Recognition of pyruvate formate-lyase-activating enzyme by a helical minibinder

The site on pyruvate formate-lyase-activating enzyme from Clostridium pasteurianum poses a problem of mixed chemistry. Nonpolar loop residues lie alongside helices that carry aromatic rings, arginines and lysines. A binder must cover hydrocarbon while leaving charged groups either paired or in water.

Target sequence: MVMGRIHSIESMGLVDGPGIRTVVFFQGCGLRCSYCHNPDTWNMAGGKELTAEELLKKLLRFKPYFDRSGGGVTFSGGEVLLQPEFLIDILKLCKEQGIHTAIDTAGYGYGNYEEILKHTDLVLLDIKHVDDDGYKCITGKGKRGFDDFLKAVENIGVKVWIRHVIVPTLTDSKENIRKLANIIKNIRNVEKVELLPYHTLGINKYEKLNLDYKLRDIEAMDKEKRKKLEKYLKELLE

Starting minibinder, 77 residues: QSLEEQIRQYEAYIAELERQIKQLYEQLERNADGGMSEEEIDQTVAAIMLLQKEIERTKAIIDALEDELEAAEEAAQ

Computed backbone of the complex, before any changes:
Amino acid sequence: MVMGRIHSIESMGLVDGPGIRTVVFFQGCGLRCSYCHNPDTWNMAGGKELTAEELLKKLLRFKPYFDRSGGGVTFSGGEVLLQPEFLIDILKLCKEQGIHTAIDTAGYGYGNYEEILKHTDLVLLDIKHVDDDGYKCITGKGKRGFDDFLKAVENIGVKVWIRHVIVPTLTDSKENIRKLANIIKNIRNVEKVELLPYHTLGINKYEKLNLDYKLRDIEAMDKEKRKKLEKYLKELLE
Amino acid sequence: QSLEEQIRQYEAYIAELERQIKQLYEQLERNADGGMSEEEIDQTVAAIMLLQKEIERTKAIIDALEDELEAAEEAAQ
């Protein structure tokens, strides 16, 4: 029996996919994103162990709400792709029950991506940066791992919602937006694209964990500039 | 009222709708193991979905007001 490691379950959420969704936060992440809101999910040894069957029992309590809203389960975290065997098991169990599944991922994992994606209804894909240097700057890792995941997304043709965080000085240039548009154009089944503004609301978690917050000197993203960049991206994708 | 004040009022309205949705989610969660009839679940989920639609409609209004404000500021330069 394959065990998984879960940080927490948010019973119902507003914005992590269509309808009413339960969000399962996986424990463990291989990235150290400078604006991460969930640094308490980084530790690979944290969280609570359970089987996919035990997790399914917890999720089934909310199925009547999924059925009525077009909702389902979003697997988030940490990074779900670091537990591929557990993820595949719970995705298959959800499919057997008619539960819609989404994965919320930065695209950095341990492979077996096509098997994961075959059982996934929606990918919420975080594009952390558009090139290798920026990806290293934001995440602490090179971009090749993300590019490998993206190839699997293309091969399967799974439905994708794109998210990209706009951080002053790091991702807020027109050149960045042009490169982002090029990446998005090569994804076959993109349903939605969102530019999310950087905000500083997660800093208290870093203090509680005695972690250095790398973006302490960067202000929250200006609402007007983010809106202009979003309009520019829209023009490029048409 | 100024465009900035109108935007702030719509933002406050969204915050209130979000509070109402959170209360309805808490009701659904408390009763996940059988505390509500099928009709009560139907009505509560429908209310959540209507509140979500109203939030999206209000965000579109804010977007339009922000466009108008930007145009007015550019014209003043």
């Amino acid at each position: 029996m394959v065990m998984g490691r879960i940080h927490s379950i948010e019973s119902m959420g507003l914005v992590d996919g269509p309808g009413i969704r339960t969000v399962v936060f996986f424990q463990g992440c291989g990235l150290r994103c400078s604006y991460c809101h969930n640094p308490d999910t980084w530790n690979m040894a944290g969280g609570k162990e359970l089987t996919a069957e035990e997790l399914l029992k917890k999720l089934l309590r909310f199925k009547p709400y999924f059925d009525r809203s077009g909702g389902g389960v979003t697997f988030s975290g940490g990074e779900v792709l670091l537990q591929p065997e557990f993820l595949i098991d719970i995705l298959k169990l959800c499919k057997e029950q008619g539960i819609h599944t989404a994965i919320d991922t930065a695209g950095y994992g341990y492979g077996n991506y096509e098997e994961i994606l075959k059982h996934t209804d929606l990918v919420l894909l975080d594009i952390k940066h558009v090139d290798d240097d920026g990806y290293k700057c934001i995440t602490g890792k090179g971009k090749r791992g993300f590019d490998d995941f993206l190839k699997a997304v293309e091969n399967i043709g799974v439905k994708v919602w794109i998210r990209h965080v706009i951080v002053p000085t790091l991702t807020d240039s027109k050149e960045n937006i042009r490169k982002l548009a090029n990446i998005i154009k090569n994804i076959r089944n993109v349903e939605k694209v969102e530019l999310l503004p950087y905000h500083t609301l997660g800093i208290n978690k870093y203090e509680k964990l005695n972690l250095d917050y790398k973006l302490r000197d960067i202000e929250a993203m200006d609402k007007e500039k983010r809106k202009k960049l979003e309009k520019y991206l829209k023009e490029l994708l048409e | 009222q100024s465009l900035e004040e109108q935007i702030r009022q719509y933002e406050a309205y969204i915050a209130e709708l979000e509070r109402q949705i959170k209360q309805l989610y808490e009701q659904l969660e408390r009763n996940a193991d059988g505390g509500m009839s099928e009709e009560e679940i139907d009505q509560t989920v429908a209310a959540i979905m209507l509140l979500q639609k109203e939030i999206e409609r209000t965000k579109a209004i804010i977007d339009a007001l922000e466009d108008e404000l930007e145009a007015a500021e550019e014209a003043a330069q």

At the outset, the binder's first helix lies against target M12, G13, L14 and I20, and its connecting loop meets target R61 and F62. Its second helix runs from target Y65, R68 and S69 to K227, K228 and K231. All structures and effects described here are computed, and none has experimental confirmation. Each mutant is made from, and compared with, the best design so far, called the parent.

1. E18Q with D42T is predicted to make the binder neither tighter nor looser than the parent. Position 18, on the first helix, has no lasting contact with the target in either form. On the second helix, D42 forms a salt bridge with target R68, and threonine replaces it with a hydrogen bond. A neutral partner apparently serves this arginine about as well as a charged one. The parent is retained.

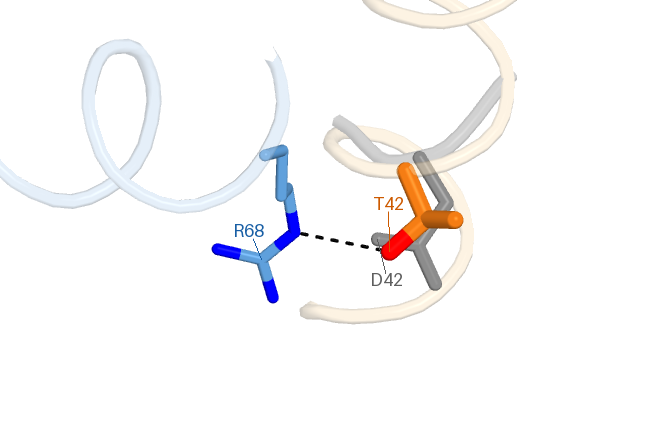
D42T beside target R68, with the old side chain in gray, the new one in orange and the target in blue. Here and below, any dashes link polar atoms that lie close in one sampled model; some don't hold up in repeat predictions, and the text doesn't count them.

2. Predicted engagement of the target by the Y25H, D67Y mutant wanes. Histidine, on the first helix, keeps the tyrosine's contacts with target M12, G13 and L14 but no longer reaches I20. On the second helix, Y67 only grazes target K231, where aspartate paired with K227 and K231. Lost nonpolar cover, lost charge pairing or both could be responsible. Neither substitution is kept.

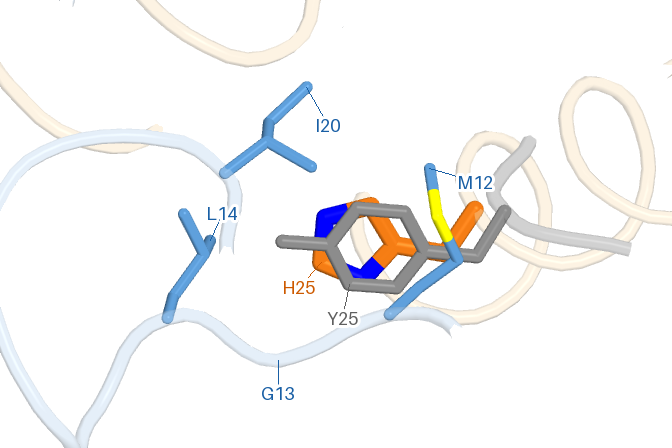
Y25H with target M12, G13, L14 and I20.

3. I21A with L28M is computed to be affinity-reducing. Both lie on the first helix. Alanine scarcely reaches target L14, against which isoleucine rested. Methionine stays on target Y65 but exchanges M12 for I20 and F62, and the backbone hydrogen bond to Y65 disappears. Binder E29 also loses its hydrogen bond to target S11. The cost may come from the shortened side chain or from this rearrangement, and the pair is dropped.

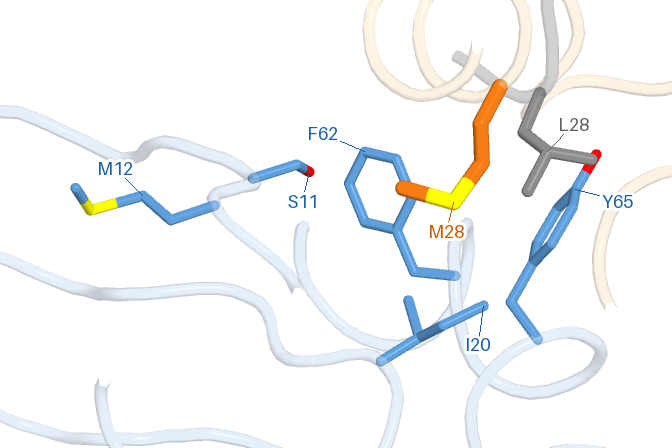
L28M with target S11, M12, I20, F62 and Y65.

4. L28F with V45Y is expected to give a far looser binder. V45, on the second helix, nestles among target I20, Y65, R68 and S69, whereas tyrosine touches only I20 and S69. F28 retains target Y65 but trades M12 for I20, and binder I21 parts from target L14. The larger rings plausibly crowd a closely fitted surface, though their effects cannot be separated. The parent stands.

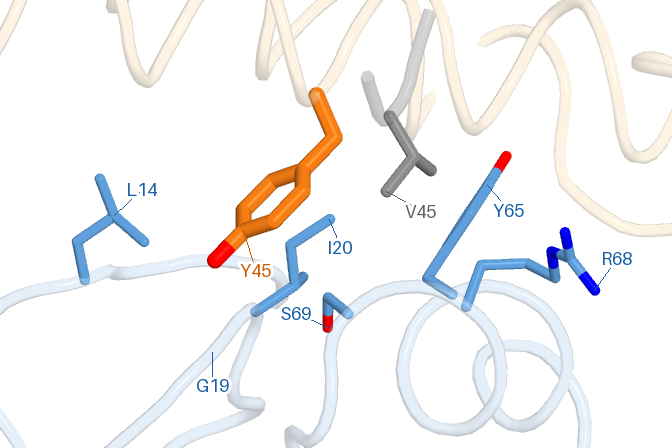
V45Y among target L14, G19, I20, Y65, R68 and S69.

5. With D42T alone, modelled engagement persists essentially unchanged. As in the first mutant, a hydrogen bond to target R68 replaces the salt bridge, and binder M49 gains contact with target L14. The charge at position 42 thus appears dispensable, but removing it brings no clear benefit, and the parent remains.

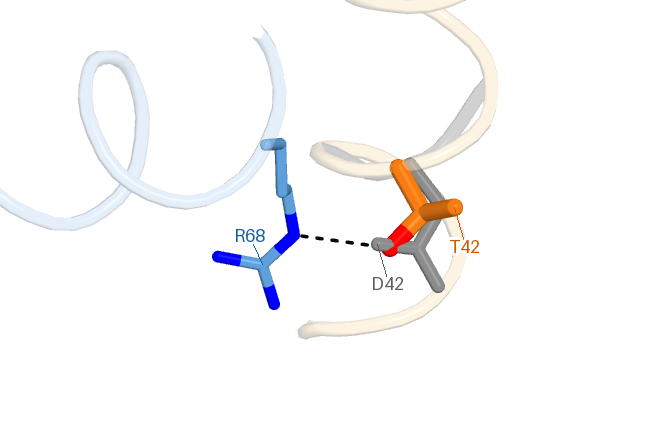
D42T and target R68.

6. D42T with Q52N is predicted to be slightly affinity-enhancing. T42 again hydrogen-bonds to target R68. Farther along the second helix, asparagine touches target L14 as glutamine did, with one methylene less, and binder I48 and M49 also reach L14. Since D42T alone is neutral, Q52N seems to tip the balance in this background. The contacts do not show why, as the same gains at L14 occur in the first mutant. Both substitutions enter the parent.

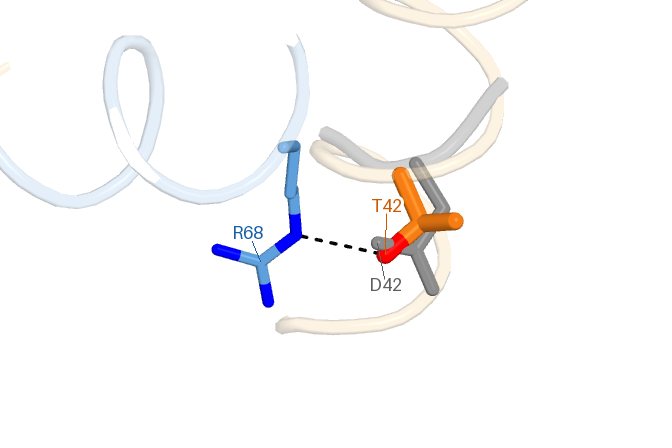
The D42T substitution of this pair, next to target R68.

7. K22R with I48V is expected to make a slightly tighter binder. Neither lysine nor arginine at position 22, on the first helix, holds a steady contact. On the second helix, the smaller valine keeps target I20 but lets go of L14. Binder M49 also leaves that leucine, and binder Y25 loses a hydrogen bond to its backbone. These losses leave the small gain unexplained. The pair is carried forward.

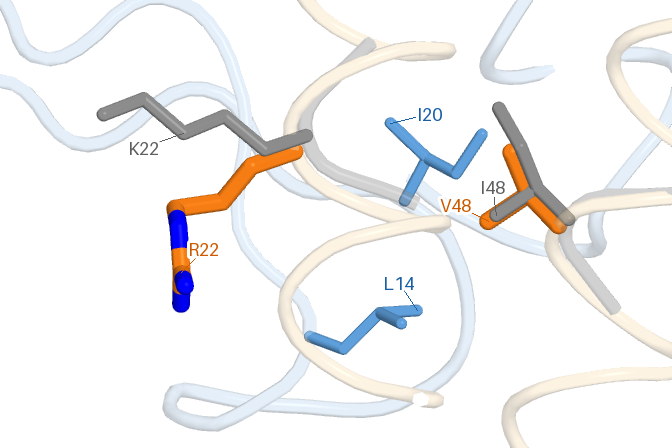
I48V and K22R, shown with target L14 and I20.

8. Computed engagement by the I41E mutant falls sharply. Early in the second helix, isoleucine lies against target P64, Y65 and R68. Glutamate loses P64 but still touches Y65 and R68, and adds a salt bridge to the arginine. The likely difficulty is that a carboxylate must shed water to sit beside proline and an aromatic ring, a cost the new ion pair does not repay. I41 stays.

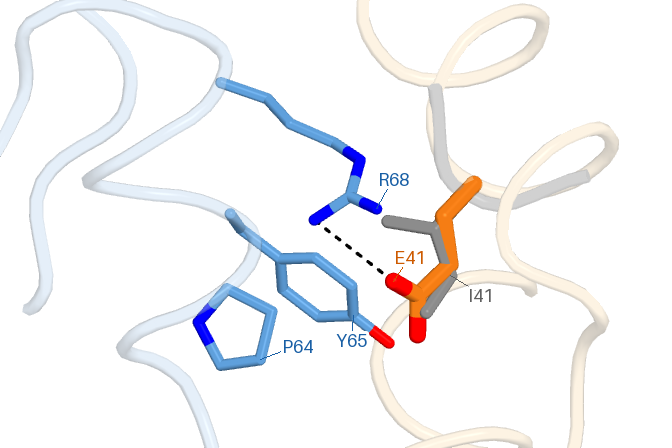
I41E with target P64, Y65 and R68.

9. T42Q is modelled as affinity-reducing. Glutamine hydrogen-bonds to target R68 just as threonine does, but binder I41 loses its contact with that arginine, and binder E11 its salt bridge to target K223. Aspartate and threonine are both short, so the longer, more flexible side chain may satisfy the arginine at the expense of neighboring packing. T42 is retained.

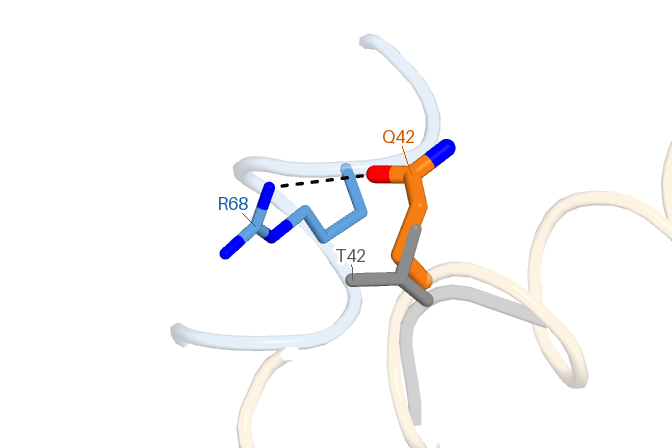
T42Q beside target R68.

10. D67G is predicted to loosen binding slightly. Aspartate forms salt bridges with target K227 and K231, whereas glycine makes no lasting contact, and the backbone hydrogen bond between binder D63 and target K227 is also lost. Glycine may additionally weaken the second helix. The modest penalty would fit exposed ion pairs, which water screens. D67 remains.

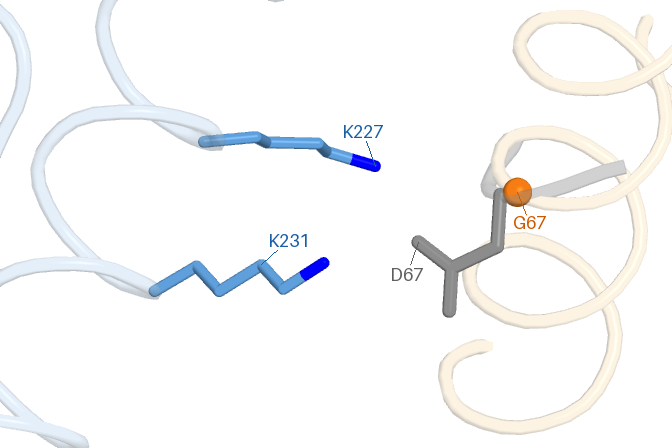
D67G with target K227 and K231.

11. Predicted engagement by the A32Y, I41W mutant drops steeply. In the parent, A32 of the connecting loop fits against target R61 and F62, and I41 against P64, Y65 and R68. The mutant cannot be placed on the target with confidence, so no new contacts can be assigned. Excess bulk at either position is a reasonable conjecture. Both substitutions are discarded.

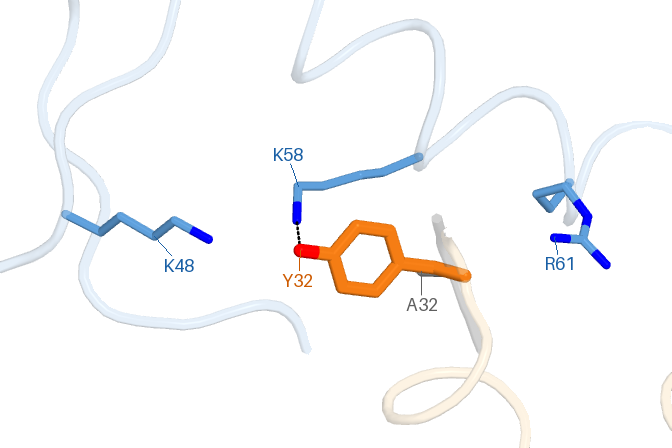
A32Y, with the parent laid onto the mutant's pose and target K48, K58 and R61 drawn.

12. Y25F is computed to be affinity-enhancing. Phenylalanine covers the same target residues as tyrosine, M12, G13, L14 and I20, and binder V48 regains target L14. Only the hydroxyl is removed. Y25 has already lost its hydrogen bond to the target backbone in this parent, so the gain may come from no longer holding an unpaired polar group against a nonpolar patch. This mutant becomes the parent.

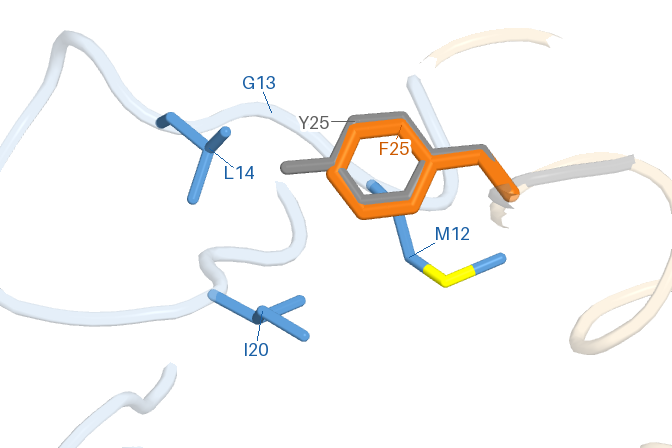
Y25F with target M12, G13, L14 and I20.

13. F25T with E38D is expected to bind about as tightly as the parent. D38, early in the second helix, preserves the glutamate's salt bridge to target R68. Threonine keeps only target M12 of the ring's partners, while binder E29 gains packing with target S11, and binder M49 with target G19. The contacts do not readily explain this tolerance, which cautions against calling a ring at position 25 essential. The parent is unchanged.

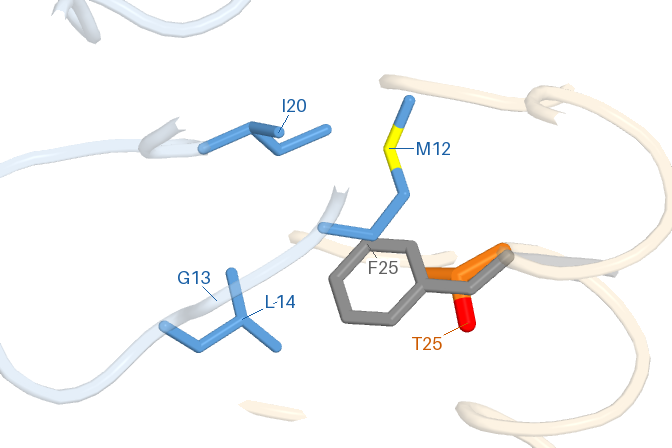
F25T with target M12, G13, L14 and I20.

14. Modelled engagement by the E56H, E70A mutant holds steady. Both positions are on the second helix, and 56 has no stable target contact before or after. E70 pairs with target K228 but also lies near the like charge of target E224, which alanine simply touches. Removing an attraction and a repulsion together may leave little net change. Neither substitution is adopted.

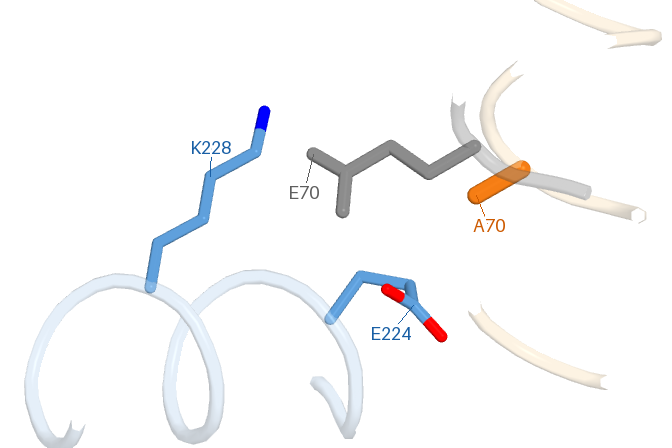
E70A with target E224 and K228.

15. D63S is predicted to be affinity-neutral. On the second helix, serine preserves the backbone hydrogen bond to target K227 and replaces the aspartate's salt bridge with a hydrogen bond to the same lysine. As at position 42, a small hydroxyl-bearing residue seems an adequate partner for a cation. The parent keeps D63.

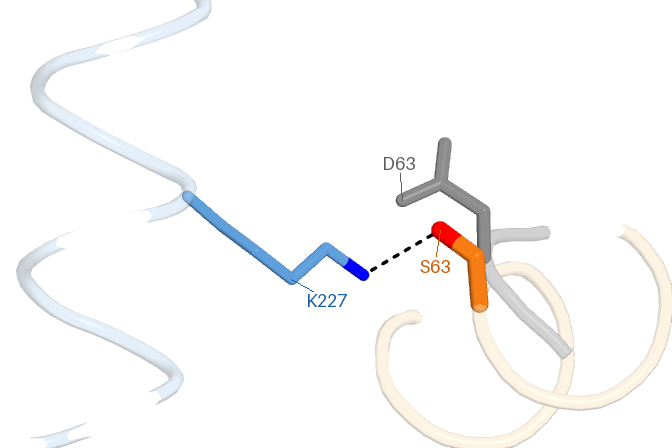
D63S beside target K227.

The best design is mutant 12, which carries K22R, Y25F, D42T, I48V and Q52N. It is predicted to bind far better than the starting design, and its interface is modelled with confidence.

Final sequence: QSLEEQIRQYEAYIAELERQIRQLFEQLERNADGGMSEEEITQTVAAVMLLNKEIERTKAIIDALEDELEAAEEAAQ

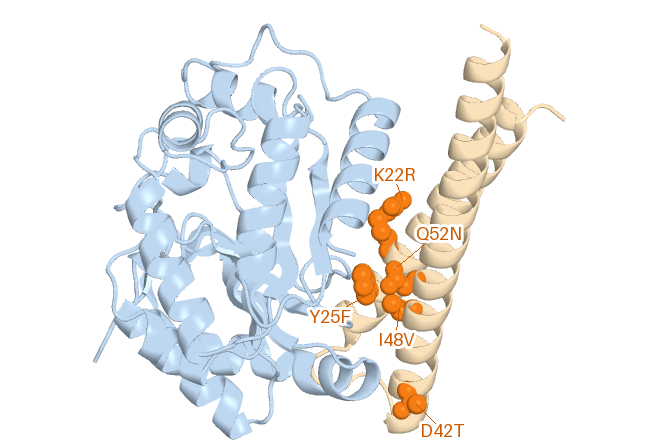
The whole final complex, with the target in pale blue, the binder in pale orange and the side chains that differ from the start as orange spheres.

The predictions favor a closely fitted nonpolar center. Binder I21, F25, L28 and V48 cover the target loop around M12, L14 and I20, while binder A32, I41 and V45 fit against the target stretch from R61 to S69. Phenylalanine is preferred to tyrosine at position 25, although threonine is tolerated alongside E38D. Short polar residues suit positions 42 and 52, with threonine facing target R68 and asparagine touching target L14.

Toward the target's lysines, the predictions favor acidic or small polar side chains, with some latitude: aspartate is slightly preferred to glycine at 67, serine serves at 63, and alanine is tolerated at 70 alongside E56H. They disfavor a carboxylate at 41, glutamine at 42, and the pairs I21A with L28M and Y25H with D67Y. Large aromatic residues introduced together at 28 and 45, or at 32 and 41, are strongly disfavored.